The target is the glycine cleavage system H protein from Limosilactobacillus: MRELANPWHQEYQGRVVVLSLTTEAQRILGPVEYWDLPEVGAKVVSNQPLIVVMAKWRYTDLTLPVNGTVVARNPRAVGWAERGATDWILRIECN

The starting design is a 65-residue minibinder: NKERKKEEERAVKKFERNLKRFEKKLVKSAKELGMSQKVVDRRMDKAQRPGYAELRAKGYDSLLV

Backbone model:
Amino acid sequence: MRELANPWHQEYQGRVVVLSLTTEAQRILGPVEYWDLPEVGAKVVSNQPLIVVMAKWRYTDLTLPVNGTVVARNPRAVGWAERGATDWILRIECN
Amino acid sequence: NKERKKEEERAVKKFERNLKRFEKKLVKSAKELGMSQKVVDRRMDKAQRPGYAELRAKGYDSLLV
């Protein structure tokens, strides 16, 4: 089974990182159908598998690549995601 | 009313189909990874709640059980 090492593309806007899936992660997972994401305001740590994703080819947990506080979630990626609407997933204000 | 009812039926059936697929993948993952039933139940609840909440928010609650 191919592992999802470092599935996150990170784009910084000051202290806020905008997270999206890398092209490789998207290819391994296939189209994502469901996200369980931490709530806005939640404190997150990089060593905990805080995210559940169900996609066409994989059902798996993901960890986050940073520590911080969730400041936004893409509403099209919360819960039952709209197909093809996941160009960004989370915005996290880093510690 | 008739077009709204058809839209509601399509949305509810789509969600239920997606939920069945989620359950199948979750159960398979639970066997492979040794998840407790408590974890399985919590993940099912988290998947069900926002889907039904979205359907209710659209007024599609006449078909919900």

The site spans target strands and a neighbouring loop. The target's Y34, M54, Y59 and W80 offer a largely aromatic surface, accompanied by the acidic E33, D36 and D61, and two binder helices lie against it. All structures here, and all verdicts on whether binding rises, falls or holds, are computed rather than measured. Each round tests a substitution on the best design so far, the parent.

Problem: How does L26→R, in the binder's first helix, look for binding?

Solution: Poor; predicted binding deteriorates. L26 rests against the target's Y59, whereas the arginine variant cannot be placed reliably on the target. A compact nonpolar side chain probably suits that ring better than a long, charged one. Leucine stays.

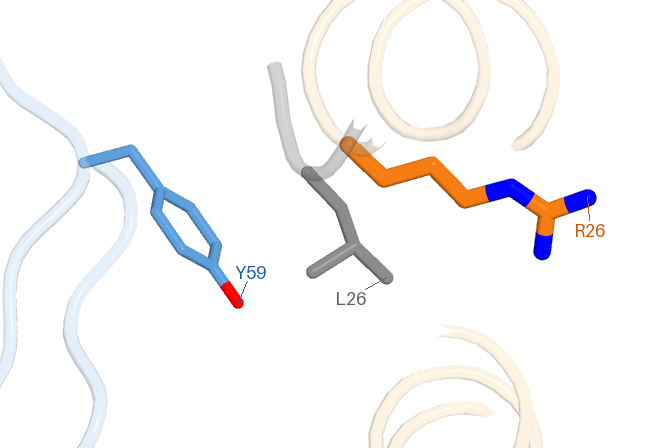
L26→R is overlaid on the parent's pose beside target Y59, with the old side chain gray, the new one orange and the target's residues blue. Throughout, dashed lines are the polar contacts of just the one model drawn; the text counts only contacts that most of the models share.

Problem: True or false: A47→S, in the second helix, makes for a weaker binder?

Solution: True, it is predicted to be weaker. A47 touches the target's Y34, and its backbone hydrogen-bonds to both Y34 and W80. Serine adds only a hydroxyl, yet no dependable binding geometry emerges. The spot may have little room for even one more atom, and alanine is kept.

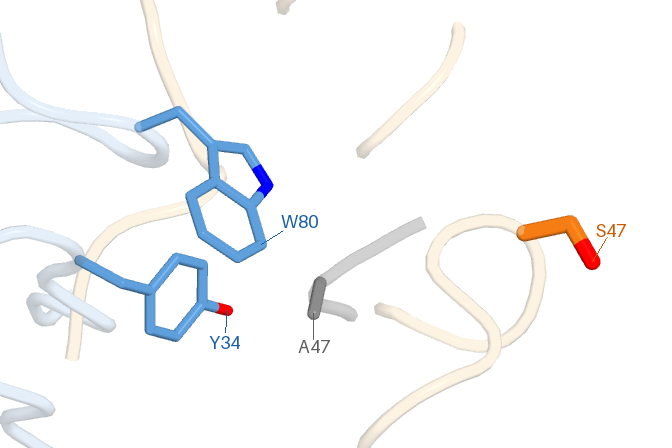
A47→S is laid onto the parent's pose beside target Y34 and W80.

Problem: Does A47→V damage binding to the target?

Solution: It does; modelled binding suffers, and the parent stands. With valine replacing alanine next to the target's Y34 and W80, the binder's placement is again uncertain. Valine is nonpolar, so added size explains both results better than polarity does, though both replacements also favor helices less than alanine.

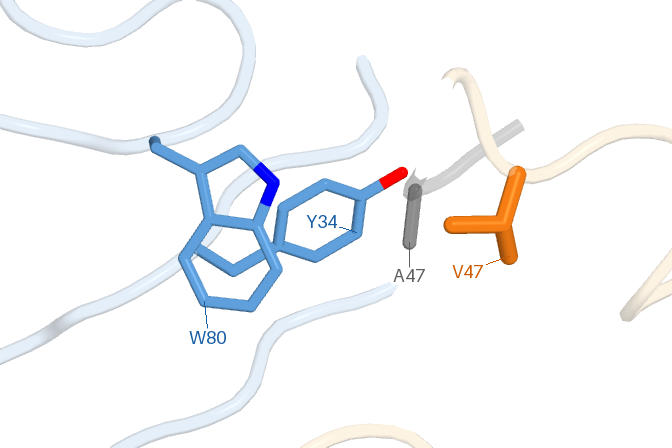
A47→V is laid onto the parent's pose beside target Y34 and W80.

Problem: Which binds more tightly, the F22→N variant or the parent?

Solution: The parent, by prediction, so F22 remains. From the first helix, its ring reaches the target's Y34, M54, Y59 and W80. Small, polar asparagine gives no convincing complex, presumably because it cannot cover this broad hydrophobic surface.

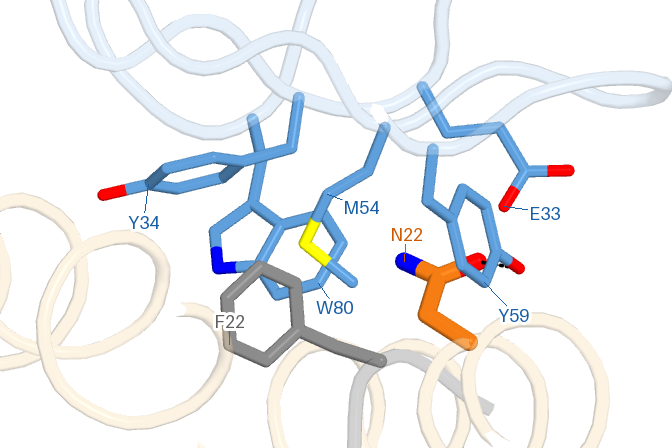
F22→N is shown among target E33, Y34, M54, Y59 and W80.

Problem: Consider K25→I, in the first helix. Is it worth making?

Solution: Probably not; binding is predicted to fall. K25 lies along the target's M54 and Y59 and hydrogen-bonds to the backbone of A55 and K56. The isoleucine variant finds no clear position and is dropped. Lysine offers both a flexible carbon chain and an amino tip, and this round cannot tell us which is missed.

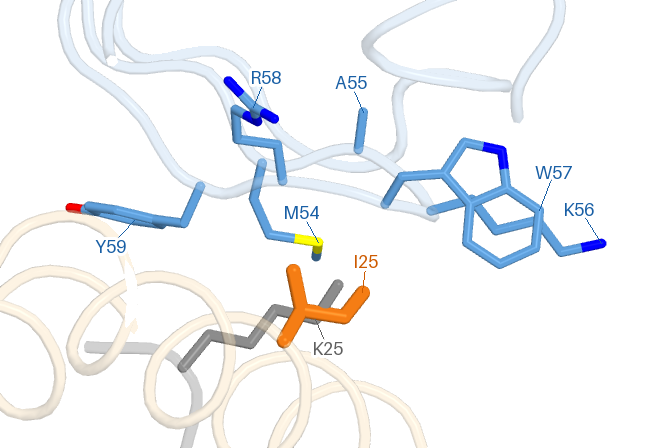
K25→I is shown beside the target stretch from M54 to Y59.

Problem: Is the R43→P variant worse at binding than the parent?

Solution: Yes, it is predicted to be far worse. R43, in the second helix, hydrogen-bonds to the target's Y59 and forms a salt bridge with D61. Proline can do neither and, lacking a backbone amide hydrogen, may also distort the helix. No reliable complex results, and arginine stays.

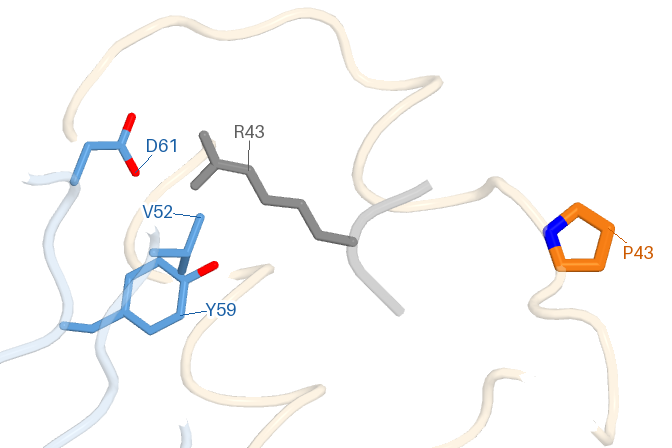
R43→P is overlaid on the parent's pose near target V52, Y59 and D61.

Problem: How does A47→Q look for binding?

Solution: Poor; computed binding declines, so we keep alanine. Its close approach to the target's Y34 and W80 gives way to an uncertain arrangement. Glutamine is comfortable in helices, which leaves crowding as the likeliest explanation common to serine, valine and glutamine.

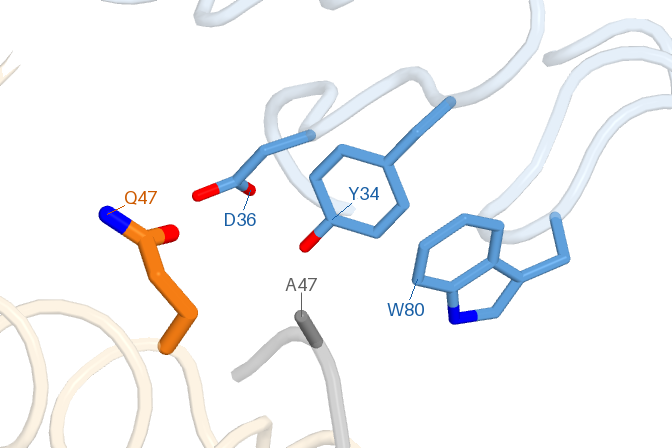
A47→Q is laid onto the parent's pose near target Y34, D36 and W80.

Problem: True or false: K25→M weakens binding?

Solution: False; predicted binding barely shifts. Methionine gives up lysine's hydrogen bonds to the target backbone, but still lies against the target's M54 and Y59 and also touches R58. Set beside isoleucine, this suggests that a long, flexible chain matters more than the charge. With nothing gained, the parent keeps lysine.

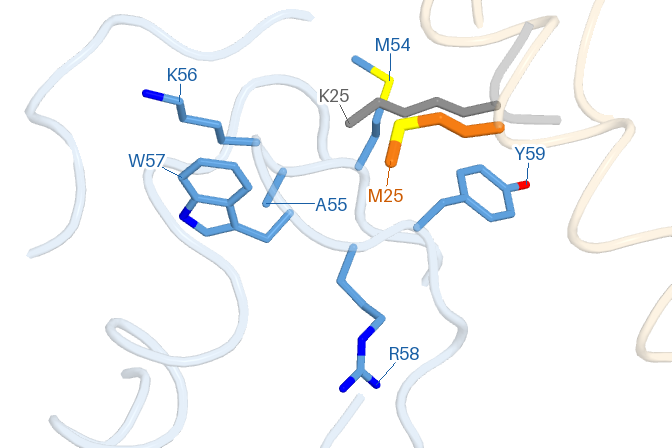
K25→M is shown with target residues including M54, R58 and Y59.

Problem: Does F15→W, in the first helix, damage binding?

Solution: It does; binding is expected to suffer. F15 leans on the target's W80, but with tryptophan the binder has no well-defined placement. The larger double ring may not fit the same space, so being aromatic appears insufficient. F15 is retained.

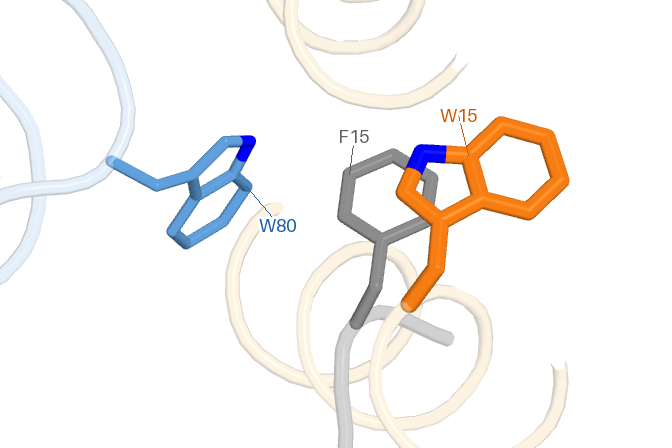
F15→W is shown next to target W80.

Problem: Which holds the target more tightly, the R43→Y variant or the parent?

Solution: The parent is predicted to, and it stays. Tyrosine could in principle hydrogen-bond to the target's Y59, but it cannot replace arginine's salt bridge with D61, and the complex is left unresolved. Taken with proline, this points to a need for a long, positively charged side chain.

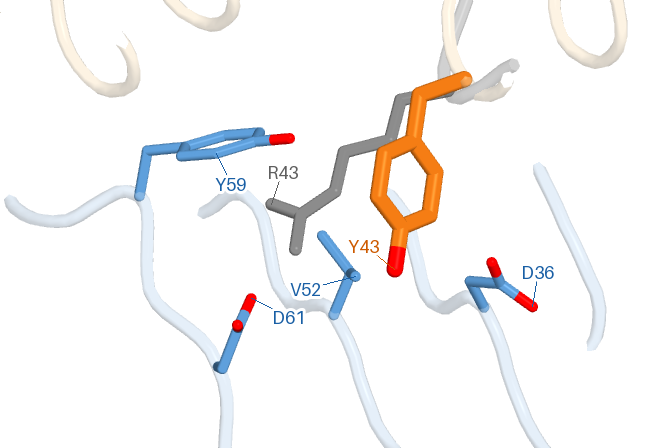
R43→Y is overlaid on the parent's pose near target D36, V52, Y59 and D61.

Problem: Suppose we try K25→F. Is it worth it?

Solution: Probably not; a fall in binding is predicted, and lysine remains. A ring might seem a natural partner for the target's M54 and Y59, yet no trustworthy fit is found. Like isoleucine, phenylalanine may be too wide and stiff to follow the path of lysine or methionine.

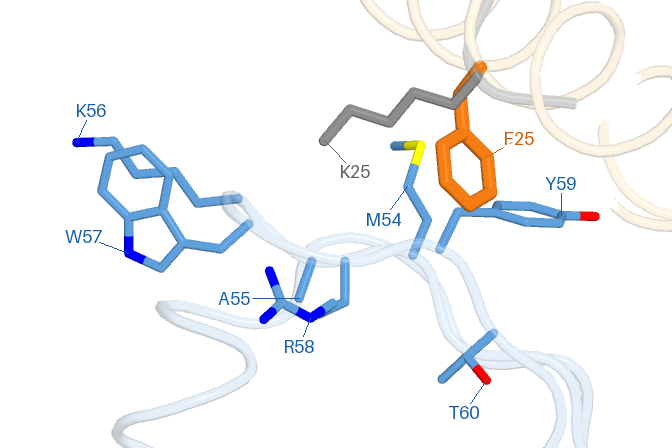
K25→F is laid onto the parent's pose beside the target stretch from M54 to T60.

Problem: Is the P50→H variant worse at binding than the parent?

Solution: No, it is predicted to be better, and it becomes the parent. P50, in the second helix, has no consistent contact with the target, whereas histidine settles against the target's Y34 and G79. Nearby, the binder's E54 now touches target W80 and hydrogen-bonds to its backbone, while the binder's K46 loses a backbone hydrogen bond to target Y34. The gain may come from the ring's own contacts, from relieving the helix of a proline, or from both.

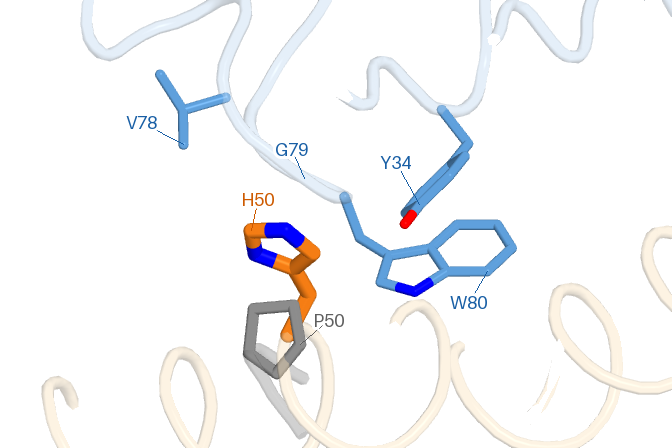
P50→H is shown with target Y34, V78, G79 and W80.

Problem: How does K46→R, in the second helix, look for binding?

Solution: Promising: predicted binding improves, and the substitution is carried forward. Arginine keeps lysine's packing and salt bridge with the target's D36 and adds a bridge to E39, plausibly because its broad charged group reaches farther. The binder's A47 backbone and H50 each pick up a hydrogen bond to target Y34, and H50 also meets D36. Meanwhile, binder K25 releases the backbone of target A55 and K56, so the benefit may reflect a wider resettling of the interface.

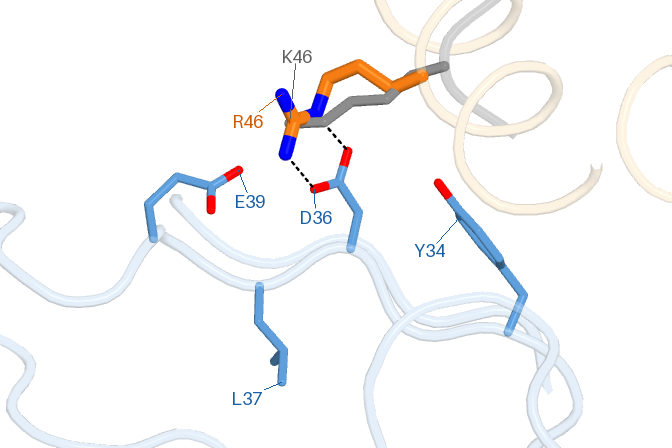
K46→R is shown with target Y34, D36, L37 and E39.

Problem: True or false: E54→V, in the binder's second helix, makes it a weaker binder?

Solution: True, it is predicted to be much weaker. In the parent, E54 lies against the target's W80 and A81 and hydrogen-bonds to the backbone of both. Valine's short, branched side chain cannot make such bonds, which may be why no credible complex appears. The parent is unchanged.

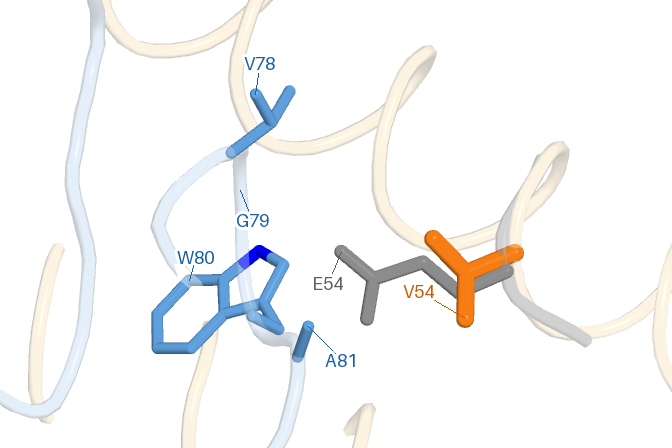
E54→V is overlaid on the parent's pose beside target V78, G79, W80 and A81.

Problem: Does E54→Q damage binding?

Solution: It doesn't; modelled binding improves, giving a new parent. Glutamine preserves the packing and backbone hydrogen bond at the target's W80, and trades the A81 contacts for a hydrogen bond to E82. The binder's K58 also gains a salt bridge with E82. Removing a negative charge while keeping the length and polarity probably makes this acidic neighbour easier to approach.

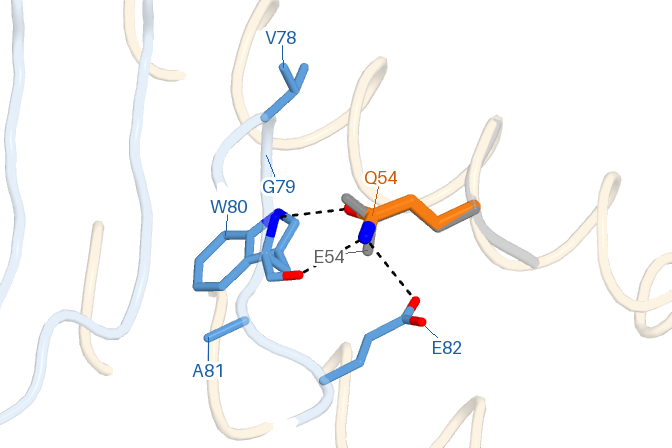
E54→Q is shown beside the target stretch from V78 to E82.

Problem: Which binds more tightly, the K25→R variant or the parent?

Solution: Neither; they look equivalent in the prediction, and lysine stays. Both side chains lie along the target's M54 and Y59, and arginine adds a hydrogen bond to the backbone of A55. That bond brings no evident benefit, consistent with flexible packing being this position's main job.

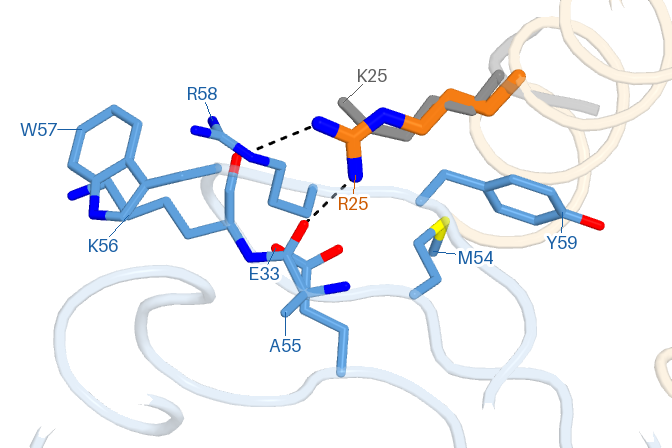
K25→R is shown with target E33 and the stretch from M54 to Y59.

Problem: What about R21→K, in the first helix? Is it worth making?

Solution: Not for binding; no real change is expected. Lysine preserves arginine's salt bridge with the target's E33 and adds a contact with target M54. Either positive side chain seems to serve, and R21 is kept.

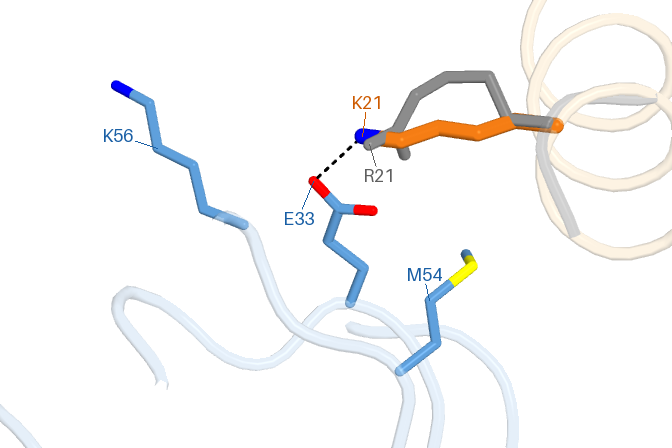
R21→K is shown with target E33, M54 and K56.

The best design overall carries K46→R/P50→H/E54→Q and is predicted to bind far better than the start, with a confidently modelled interface.

Its sequence is: NKERKKEEERAVKKFERNLKRFEKKLVKSAKELGMSQKVVDRRMDRAQRHGYAQLRAKGYDSLLV

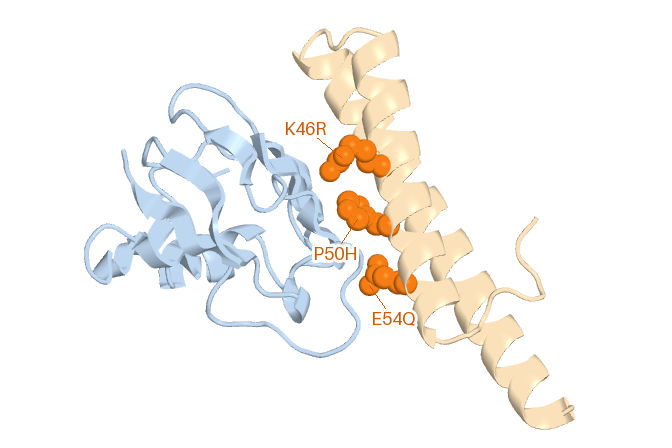
The whole final complex is shown with the target pale blue, the binder pale orange and the side chains that differ from the start as orange spheres.

So what does this target want from a binder? On the first helix, the predictions favor hydrophobic side chains of matching shape: F22 across the target's Y34, M54, Y59 and W80, with F15 on W80 and L26 on Y59. Binder position 25 suits a long, flexible chain, whether lysine, methionine or arginine, and position 21 accepts either arginine or lysine opposite target E33.

On the second helix, they favor a tiny alanine at 47, histidine at 50 against target Y34, and neutral, polar glutamine at 54 beside target W80 and E82, with binder K58 also pairing with E82. Arginines at 43 and 46 meet the target's D61 and D36 respectively; the bridge to E39 does not persist in the final model.

The predictions argue against enlarging binder residue 15 or 47, putting asparagine at 22 or arginine at 26, and placing a stiff, bulky side chain at 25. The largest predicted losses come from proline at 43 and valine at 54, each of which replaces a long, hydrogen-bonding side chain with a short nonpolar one less suited to a helix.